# Swapping side chains in a minibinder for a bacterial glyoxalase-family protein

The target is a bacterial glyoxalase/fosfomycin resistance/dioxygenase domain-containing protein.

Target sequence: MIGYTLVGTNDLDRAKGFYDALFATIGAGRVLEMGEMCAWGVAMDKPMFGVTRPYDQQDATIGNGTMIALVASERPTVDTLHARALELGGTCEGGPGVRGGDGDQAFYAAYFRDLDGNKLCAFRVGPA

Starting binder: SRRRALEAVTRRYARRMTVRGANRIAREMEREVLRVMPGSVRRETRRAFRSFRRALRSVRHLQQLFAAFVPVMLALLRILAAAQ

All structures and outcomes here are computed, and none has been measured.

## 1. Met17Phe, Leu62Asp, Met73Ala

In the starting binder, our baseline, loop residue Met17 touches target Met34. On helix 4, Leu62 covers target Met34 through Met37, and Met73 meets target Leu32 and Met44. What do these swaps do?

Prediction: The candidate weakens binding and is dropped. Phe17 keeps its contact, but Ala73 loses target Leu32, and Asp62 packs only against target Gly35, near the like-charged Glu36. Lost packing and repulsion may both contribute.

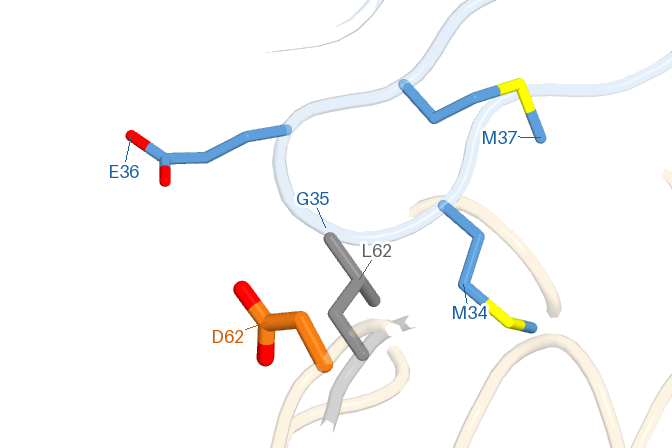
Leu62Asp beside target Met34 through Met37, with the old side chain gray, the new one orange and target residues blue. In every panel, a dashed line is a polar contact in that particular model; only those that persist from model to model count as bonds in the text.

## 2. Thr10Leu, Arg20Pro

Thr10, on binder helix 1, rests against target Met44, while loop residue Arg20 has no steady partner. How do leucine and proline fare?

Prediction: Together they stabilize the complex, giving a new baseline. Leu10 still meets target Met44, whose greasy side chain plausibly prefers leucine to threonine. Pro20 stays off the target but could help by stiffening its loop.

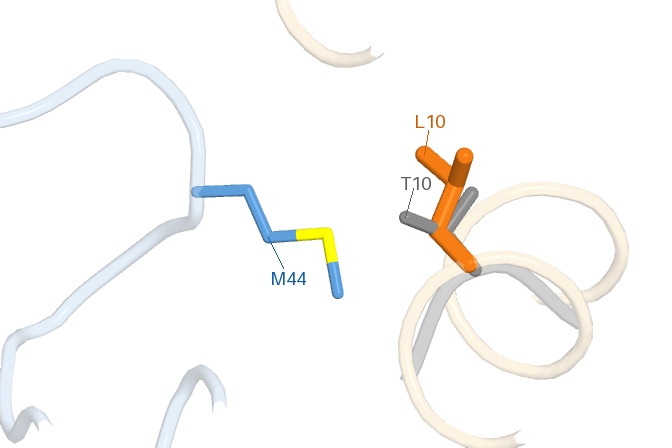
Thr10Leu beside target Met44.

## 3. Phe66Leu, Ala67Leu, Leu74Ile

On binder helix 4, Phe66 contacts target Tyr4, Leu32, Met34 and Met37. Ala67 grazes target Tyr4, and Leu74 lies against target Asp45. Does reshaping these nonpolar residues matter?

Prediction: The swaps destabilize the complex and are discarded. Leu67 and Ile74 touch what their predecessors did, but Leu66 loses target Tyr4 and Leu32, suggesting it is too short for this patch.

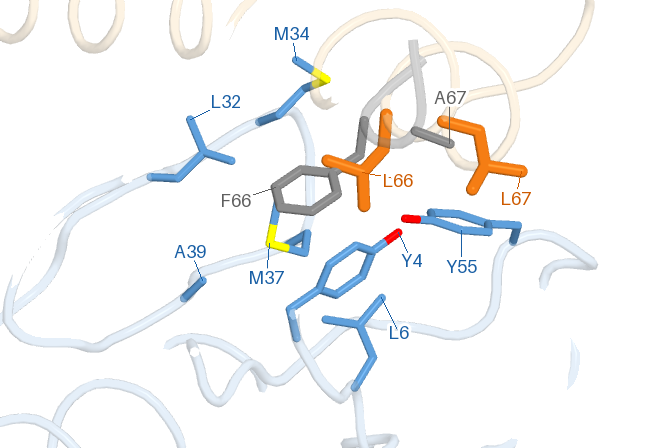
Phe66Leu and Ala67Leu near target Tyr4, Leu32, Met34 and Met37.

## 4. Ala22Ser

Ala22, on binder helix 2, makes no lasting target contact. What does adding a hydroxyl do?

Prediction: Binding is essentially unchanged, and the baseline stays. Ser22 finds no partner either.

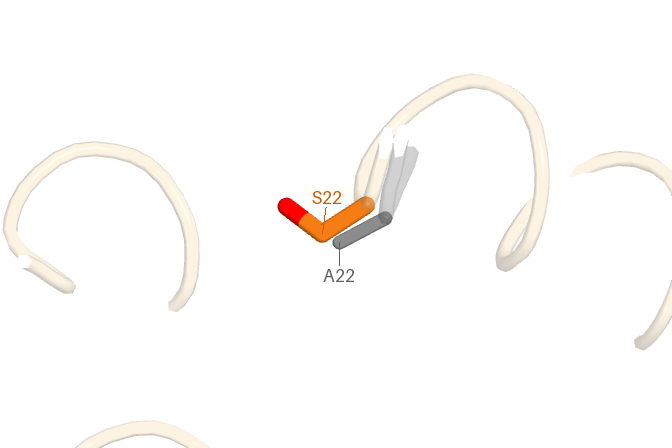
Ala22Ser, with no target residue close enough to draw.

## 5. Met17Gln, Met73Trp, Leu74Val

Binder Met17 touches target Met34, Met73 meets target Leu32 and Met44, and Leu74 adjoins target Asp45. What follows from a polar, a bulkier and a smaller replacement, respectively?

Prediction: Binding weakens greatly, so the swaps are rejected. The binder cannot be placed reliably, leaving its contacts unknown. Crowding by tryptophan is one possible cause.

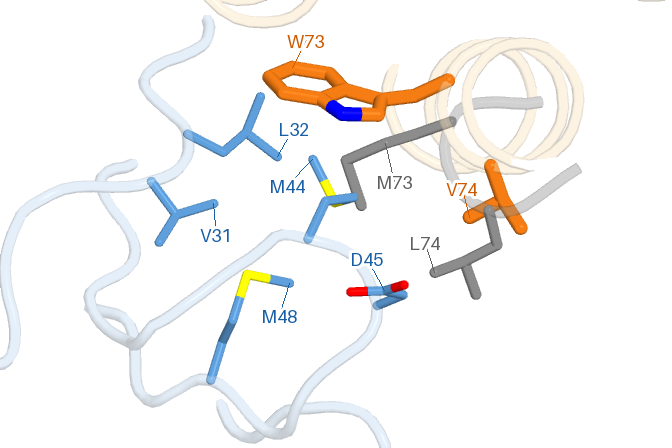
Met73Trp and Leu74Val near target Leu32, Met44 and Asp45.

## 6. His61Val, Leu62Asn, Leu74Met

Binder loop residue His61 leans on target Tyr55, Leu62 covers target Met34 through Met37, and Leu74 touches target Asp45. How does this combination compare?

Prediction: It destabilizes the complex and is set aside. Val61 and Met74 keep the same partners, while Asn62 only brushes target Gly35. Asparagine may give up packing without gaining a hydrogen bond in return.

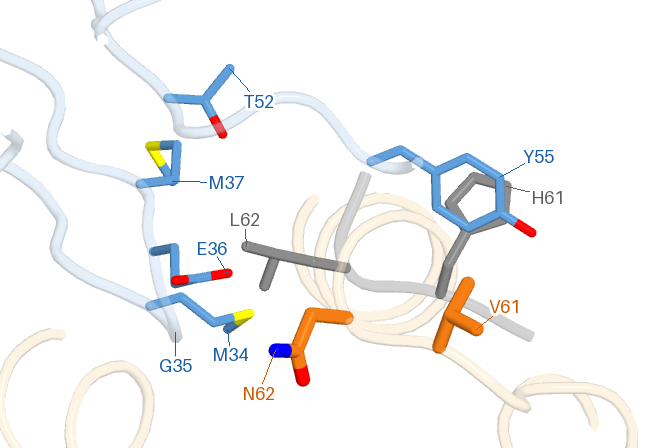
Leu62Asn and His61Val near target Met34 through Met37 and Tyr55.

## 7. Glu7Phe, Arg11Lys

Glu7 and Arg11, on binder helix 1, both flank target Met44. What happens with an aromatic ring and a shorter basic side chain?

Prediction: The complex is strongly destabilized, and neither swap is kept. Both residues still touch target Met44. Phe7 adds target Ala43, while Lys11 adds Val31 and a hydrogen bond to the target's Arg30 backbone. Binder Leu62 and Leu77 lose target Met37 and Met44, respectively, but the contacts hardly explain so large a decline.

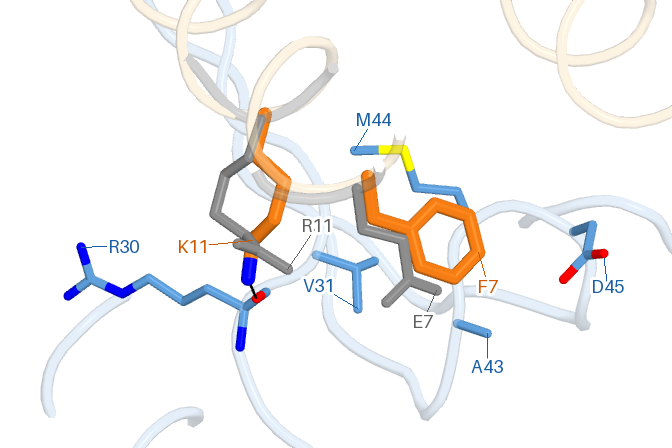
Arg11Lys and Glu7Phe near target Arg30, Val31, Ala43 and Met44.

## 8. His61Trp, Leu65Met, Phe69Asp

Binder His61 touches target Tyr55. On helix 4, Leu65 meets target Met34, and Phe69 meets both Leu32 and Met34. What comes of changing all three?

Prediction: Binding is much weaker, and the baseline stands. No dependable binding position emerges. Aspartate is a likely culprit, since burying charge against nonpolar residues is costly, but it is not tested alone.

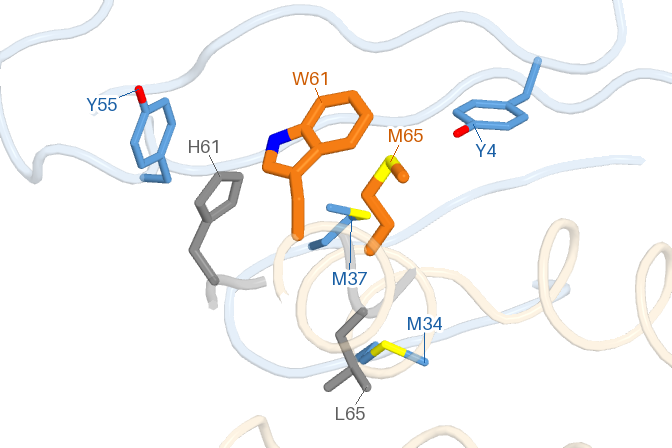
His61Trp and Leu65Met, laid onto the earlier design's pose, near target Met34, Met37 and Tyr55.

## 9. Arg11Gln, Phe66Ile

Binder Arg11 lies against target Met44, and Phe66 spans target Tyr4, Leu32, Met34 and Met37. How do glutamine and isoleucine compare?

Prediction: The pair weakens binding and is dropped. Gln11 keeps target Met44 and hydrogen-bonds to the target's Val31 backbone, but Ile66 retains only Met37. As with leucine, a short, branched side chain seems to underfill the patch.

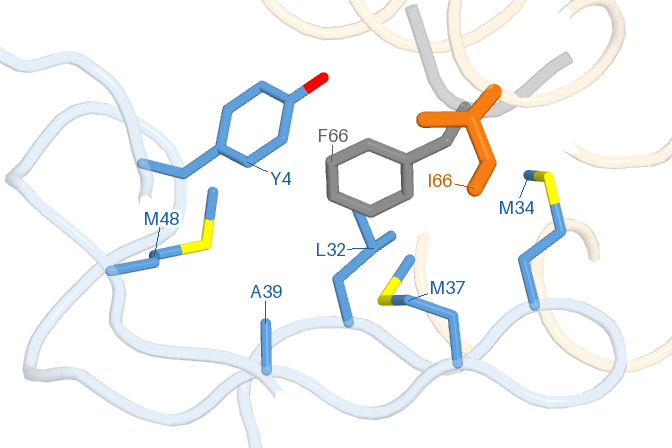
Phe66Ile near target Tyr4, Leu32, Met34 and Met37.

## 10. Leu10Ala, Ala67Leu

Binder Leu10 contacts target Met44, and Ala67 skims target Tyr4. What if they trade side chains?

Prediction: The exchange sharply destabilizes the complex and is discarded. The partners stay the same, so contacts alone do not explain it. Alanine may cover target Met44 poorly, or Leu67 may fit badly.

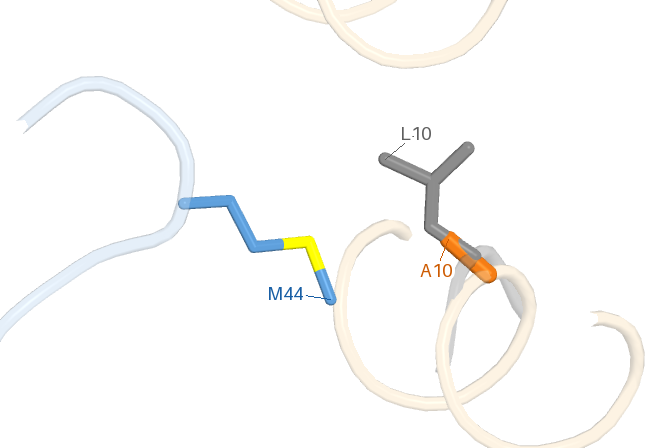
Leu10Ala beside target Met44.

## 11. Leu74Arg

Leu74, on binder helix 4, sits against Asp45 in a target loop. What does a long, positive side chain do here?

Prediction: It greatly strengthens binding and becomes the baseline. Arg74 keeps that contact and hydrogen-bonds to the backbone of target Gly3, Met44 and Lys46. Binder Phe66 gains target Met48, while Val70 gains Tyr4 and Met48. Arginine probably satisfies backbone carbonyls that leucine cannot, seating the helix more snugly.

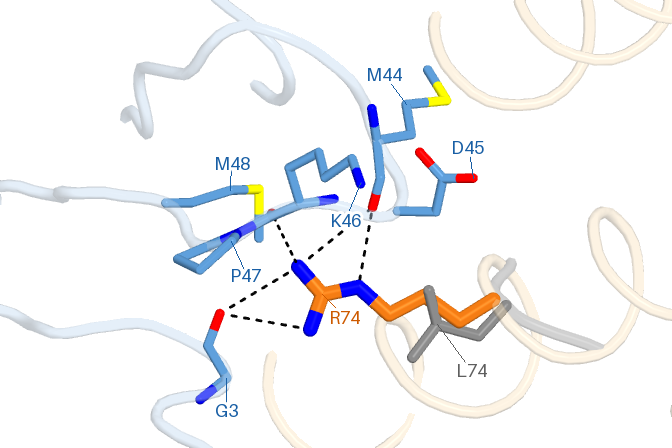
Leu74Arg among target Gly3, Met44, Asp45 and Lys46.

## 12. Phe69Tyr

Binder Phe69 rests on target Leu32 and Met34. Does a hydroxyl on the ring matter?

Prediction: Stability is about the same, so phenylalanine stays. Tyr69 keeps both contacts, suggesting that the ring does the work.

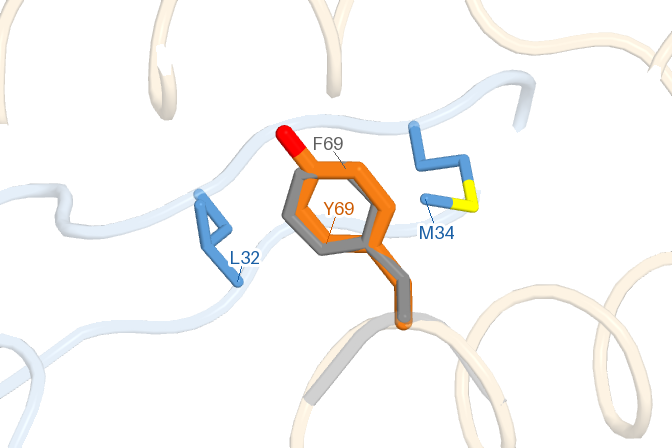
Phe69Tyr beside target Leu32 and Met34.

## 13. Ala14Arg, His61Tyr

Ala14, on binder helix 1, lightly touches target Leu32, Glu33 and Met34, while His61 meets target Tyr55. What do larger side chains bring?

Prediction: They severely weaken binding and are rejected. The binder's placement becomes uncertain. Arginine may lack room beside the target strand, though Tyr61 could also be responsible.

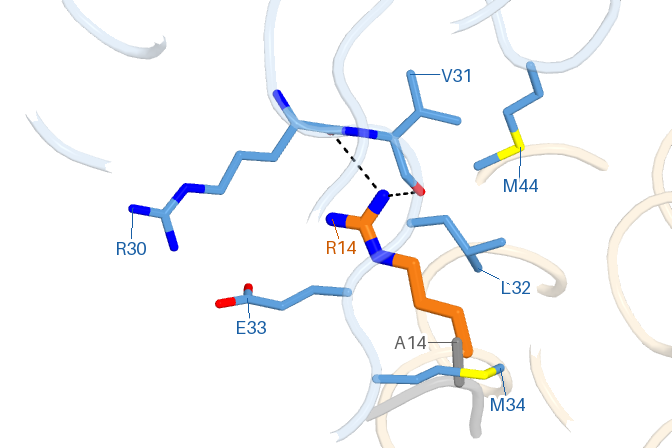
Ala14Arg near target Leu32, Glu33 and Met34.

## 14. Val41Ile, Leu62Glu

Binder loop residue Val41 has no steady target contact, whereas Leu62 covers target Met34 through Met37. How do isoleucine and glutamate fare?

Prediction: Binding holds about level, and the baseline remains. Ile41 stays off the target. Glu62 packs only against target Gly35 but hydrogen-bonds to the Glu36 backbone. That bond, which Asp62 and Asn62 lack, may offset lost packing and the nearby like charge.

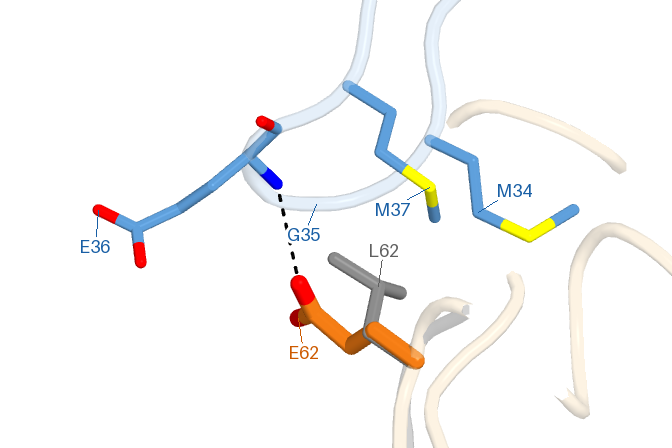
Leu62Glu beside target Met34 through Met37.

## 15. Leu62Glu, Phe69Tyr

Binder Leu62 and Phe69 share target Met34, with Leu62 extending to Met37 and Phe69 to Leu32. What happens when these swaps are paired?

Prediction: Stability barely moves, and neither is adopted. Glu62 again touches target Gly35 and bonds to the Glu36 backbone, while Tyr69 preserves the ring's contacts.

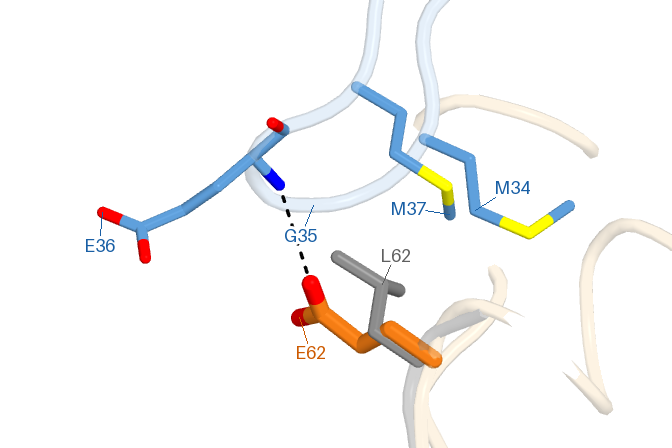
Leu62Glu near target Gly35 and Glu36.

## 16. Val41Ile, Phe69Tyr

Binder Val41 has no regular partner, and Phe69 contacts target Leu32 and Met34. Does this pairing behave differently?

Prediction: Binding is much as before, so the baseline holds. Neither conservative swap alters its position's contacts.

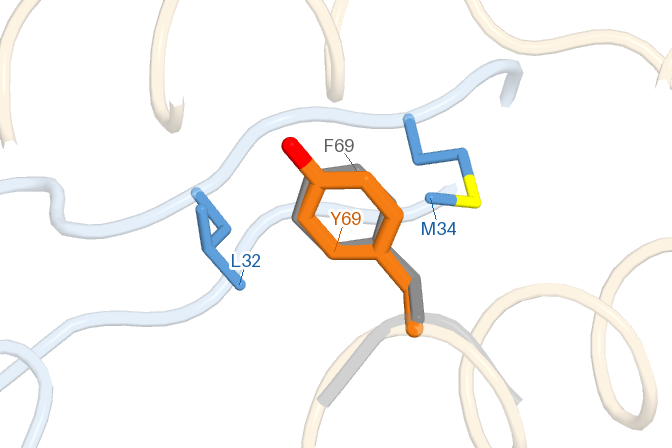
Phe69Tyr against target Leu32 and Met34.

## 17. Asn23Gln

Asn23, on binder helix 2, has no steady target contact. What does lengthening it do?

Prediction: Stability is effectively unchanged, and asparagine stays. Gln23 does not engage the target either.

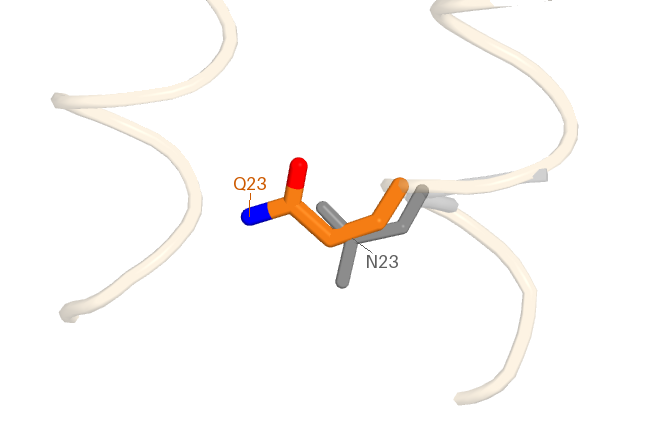
Asn23Gln, with no target residue near enough to draw.

## 18. Arg35Gly, Leu62Glu, Pro71Ala

Binder Arg35, on helix 2, and Pro71, on helix 4, make no lasting target contacts. Leu62 covers target Met34 through Met37. What is the combined effect?

Prediction: The swaps stabilize the complex and form the new baseline. Glu62 bonds to the target's Glu36 backbone despite their like charges, while binder Gly35 and Ala71 stay off the target. Since earlier Glu62 candidates come out level, the gain may arise within the binder. Removing proline could regularize helix 4, but no candidate isolates that swap.

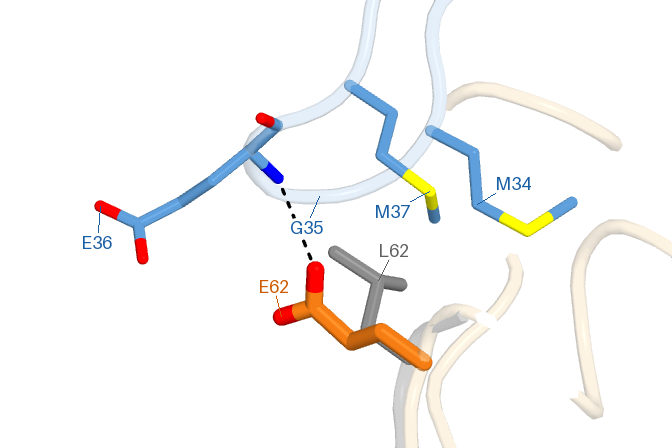
Leu62Glu alongside target Gly35 and Glu36.

## 19. Phe66Met

Binder Phe66 packs against target Tyr4, Leu32, Met34 and Met37. What does a flexible, unbranched side chain do here?

Prediction: Binding is about equal, so phenylalanine is retained. Met66 keeps all those partners, and the backbone of binder Ala67 gains a hydrogen bond to target Tyr4. Reach apparently matters more here than aromaticity.

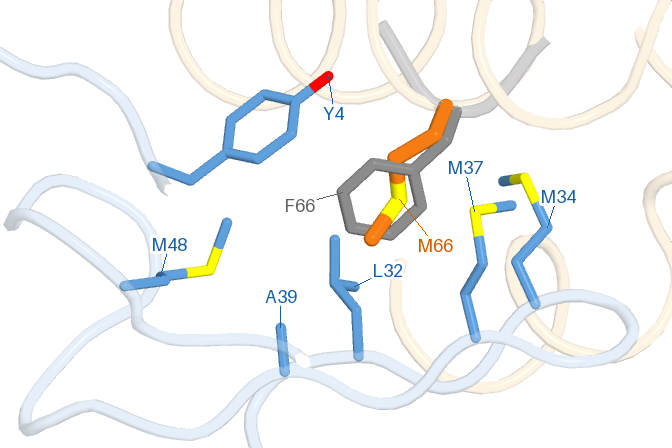
Phe66Met among target Tyr4, Leu32, Met34 and Met37.

## What the target wants from a binder

Candidate 18 is the best overall, carrying Thr10Leu, Arg20Pro, Arg35Gly, Leu62Glu, Pro71Ala and Leu74Arg. It is predicted to bind far more strongly than the starting design, with a confidently modelled interface.

Final binder: SRRRALEAVLRRYARRMTVPGANRIAREMEREVLGVMPGSVRRETRRAFRSFRRALRSVRHEQQLFAAFVAVMRALLRILAAAQ

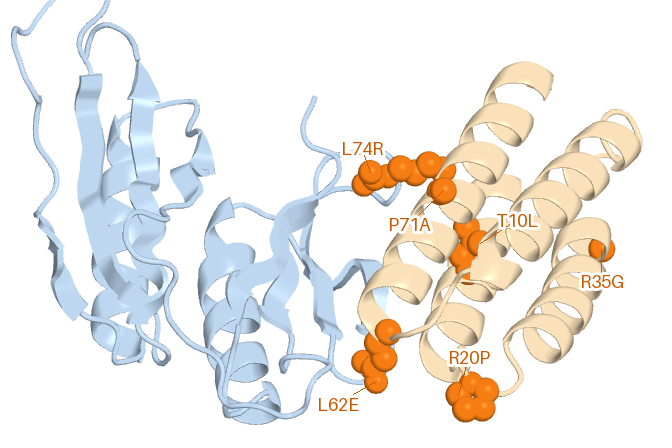
The final complex, with the target pale blue, the binder pale orange and side chains that differ from the start as orange spheres.

The predictions most clearly favor arginine at binder position 74, bonding to the backbone of target Gly3, Met44 and Lys46. They also favor nonpolar cover for the target's methionine-rich surface. That means phenylalanine or methionine at binder position 66, an aromatic ring at 69 over target Leu32 and Met34, and probably leucine at 10 and methionine at 73 against target Met44. Position 62 accepts leucine for packing or glutamate for a backbone hydrogen bond.

Binder Arg3 and Arg15 form salt bridges with target Asp45 and Glu33, and Arg15 also pairs backbones with Glu33, though neither position is varied.

The predictions suggest avoiding short, branched side chains at binder position 66, aspartate or asparagine at 62, charge at 69, alanine at 10 or 73, and added bulk at 14 or 73. They also disfavor pairing Phe7 with Lys11. These cautions come from combined swaps, so blame on any single residue remains an inference.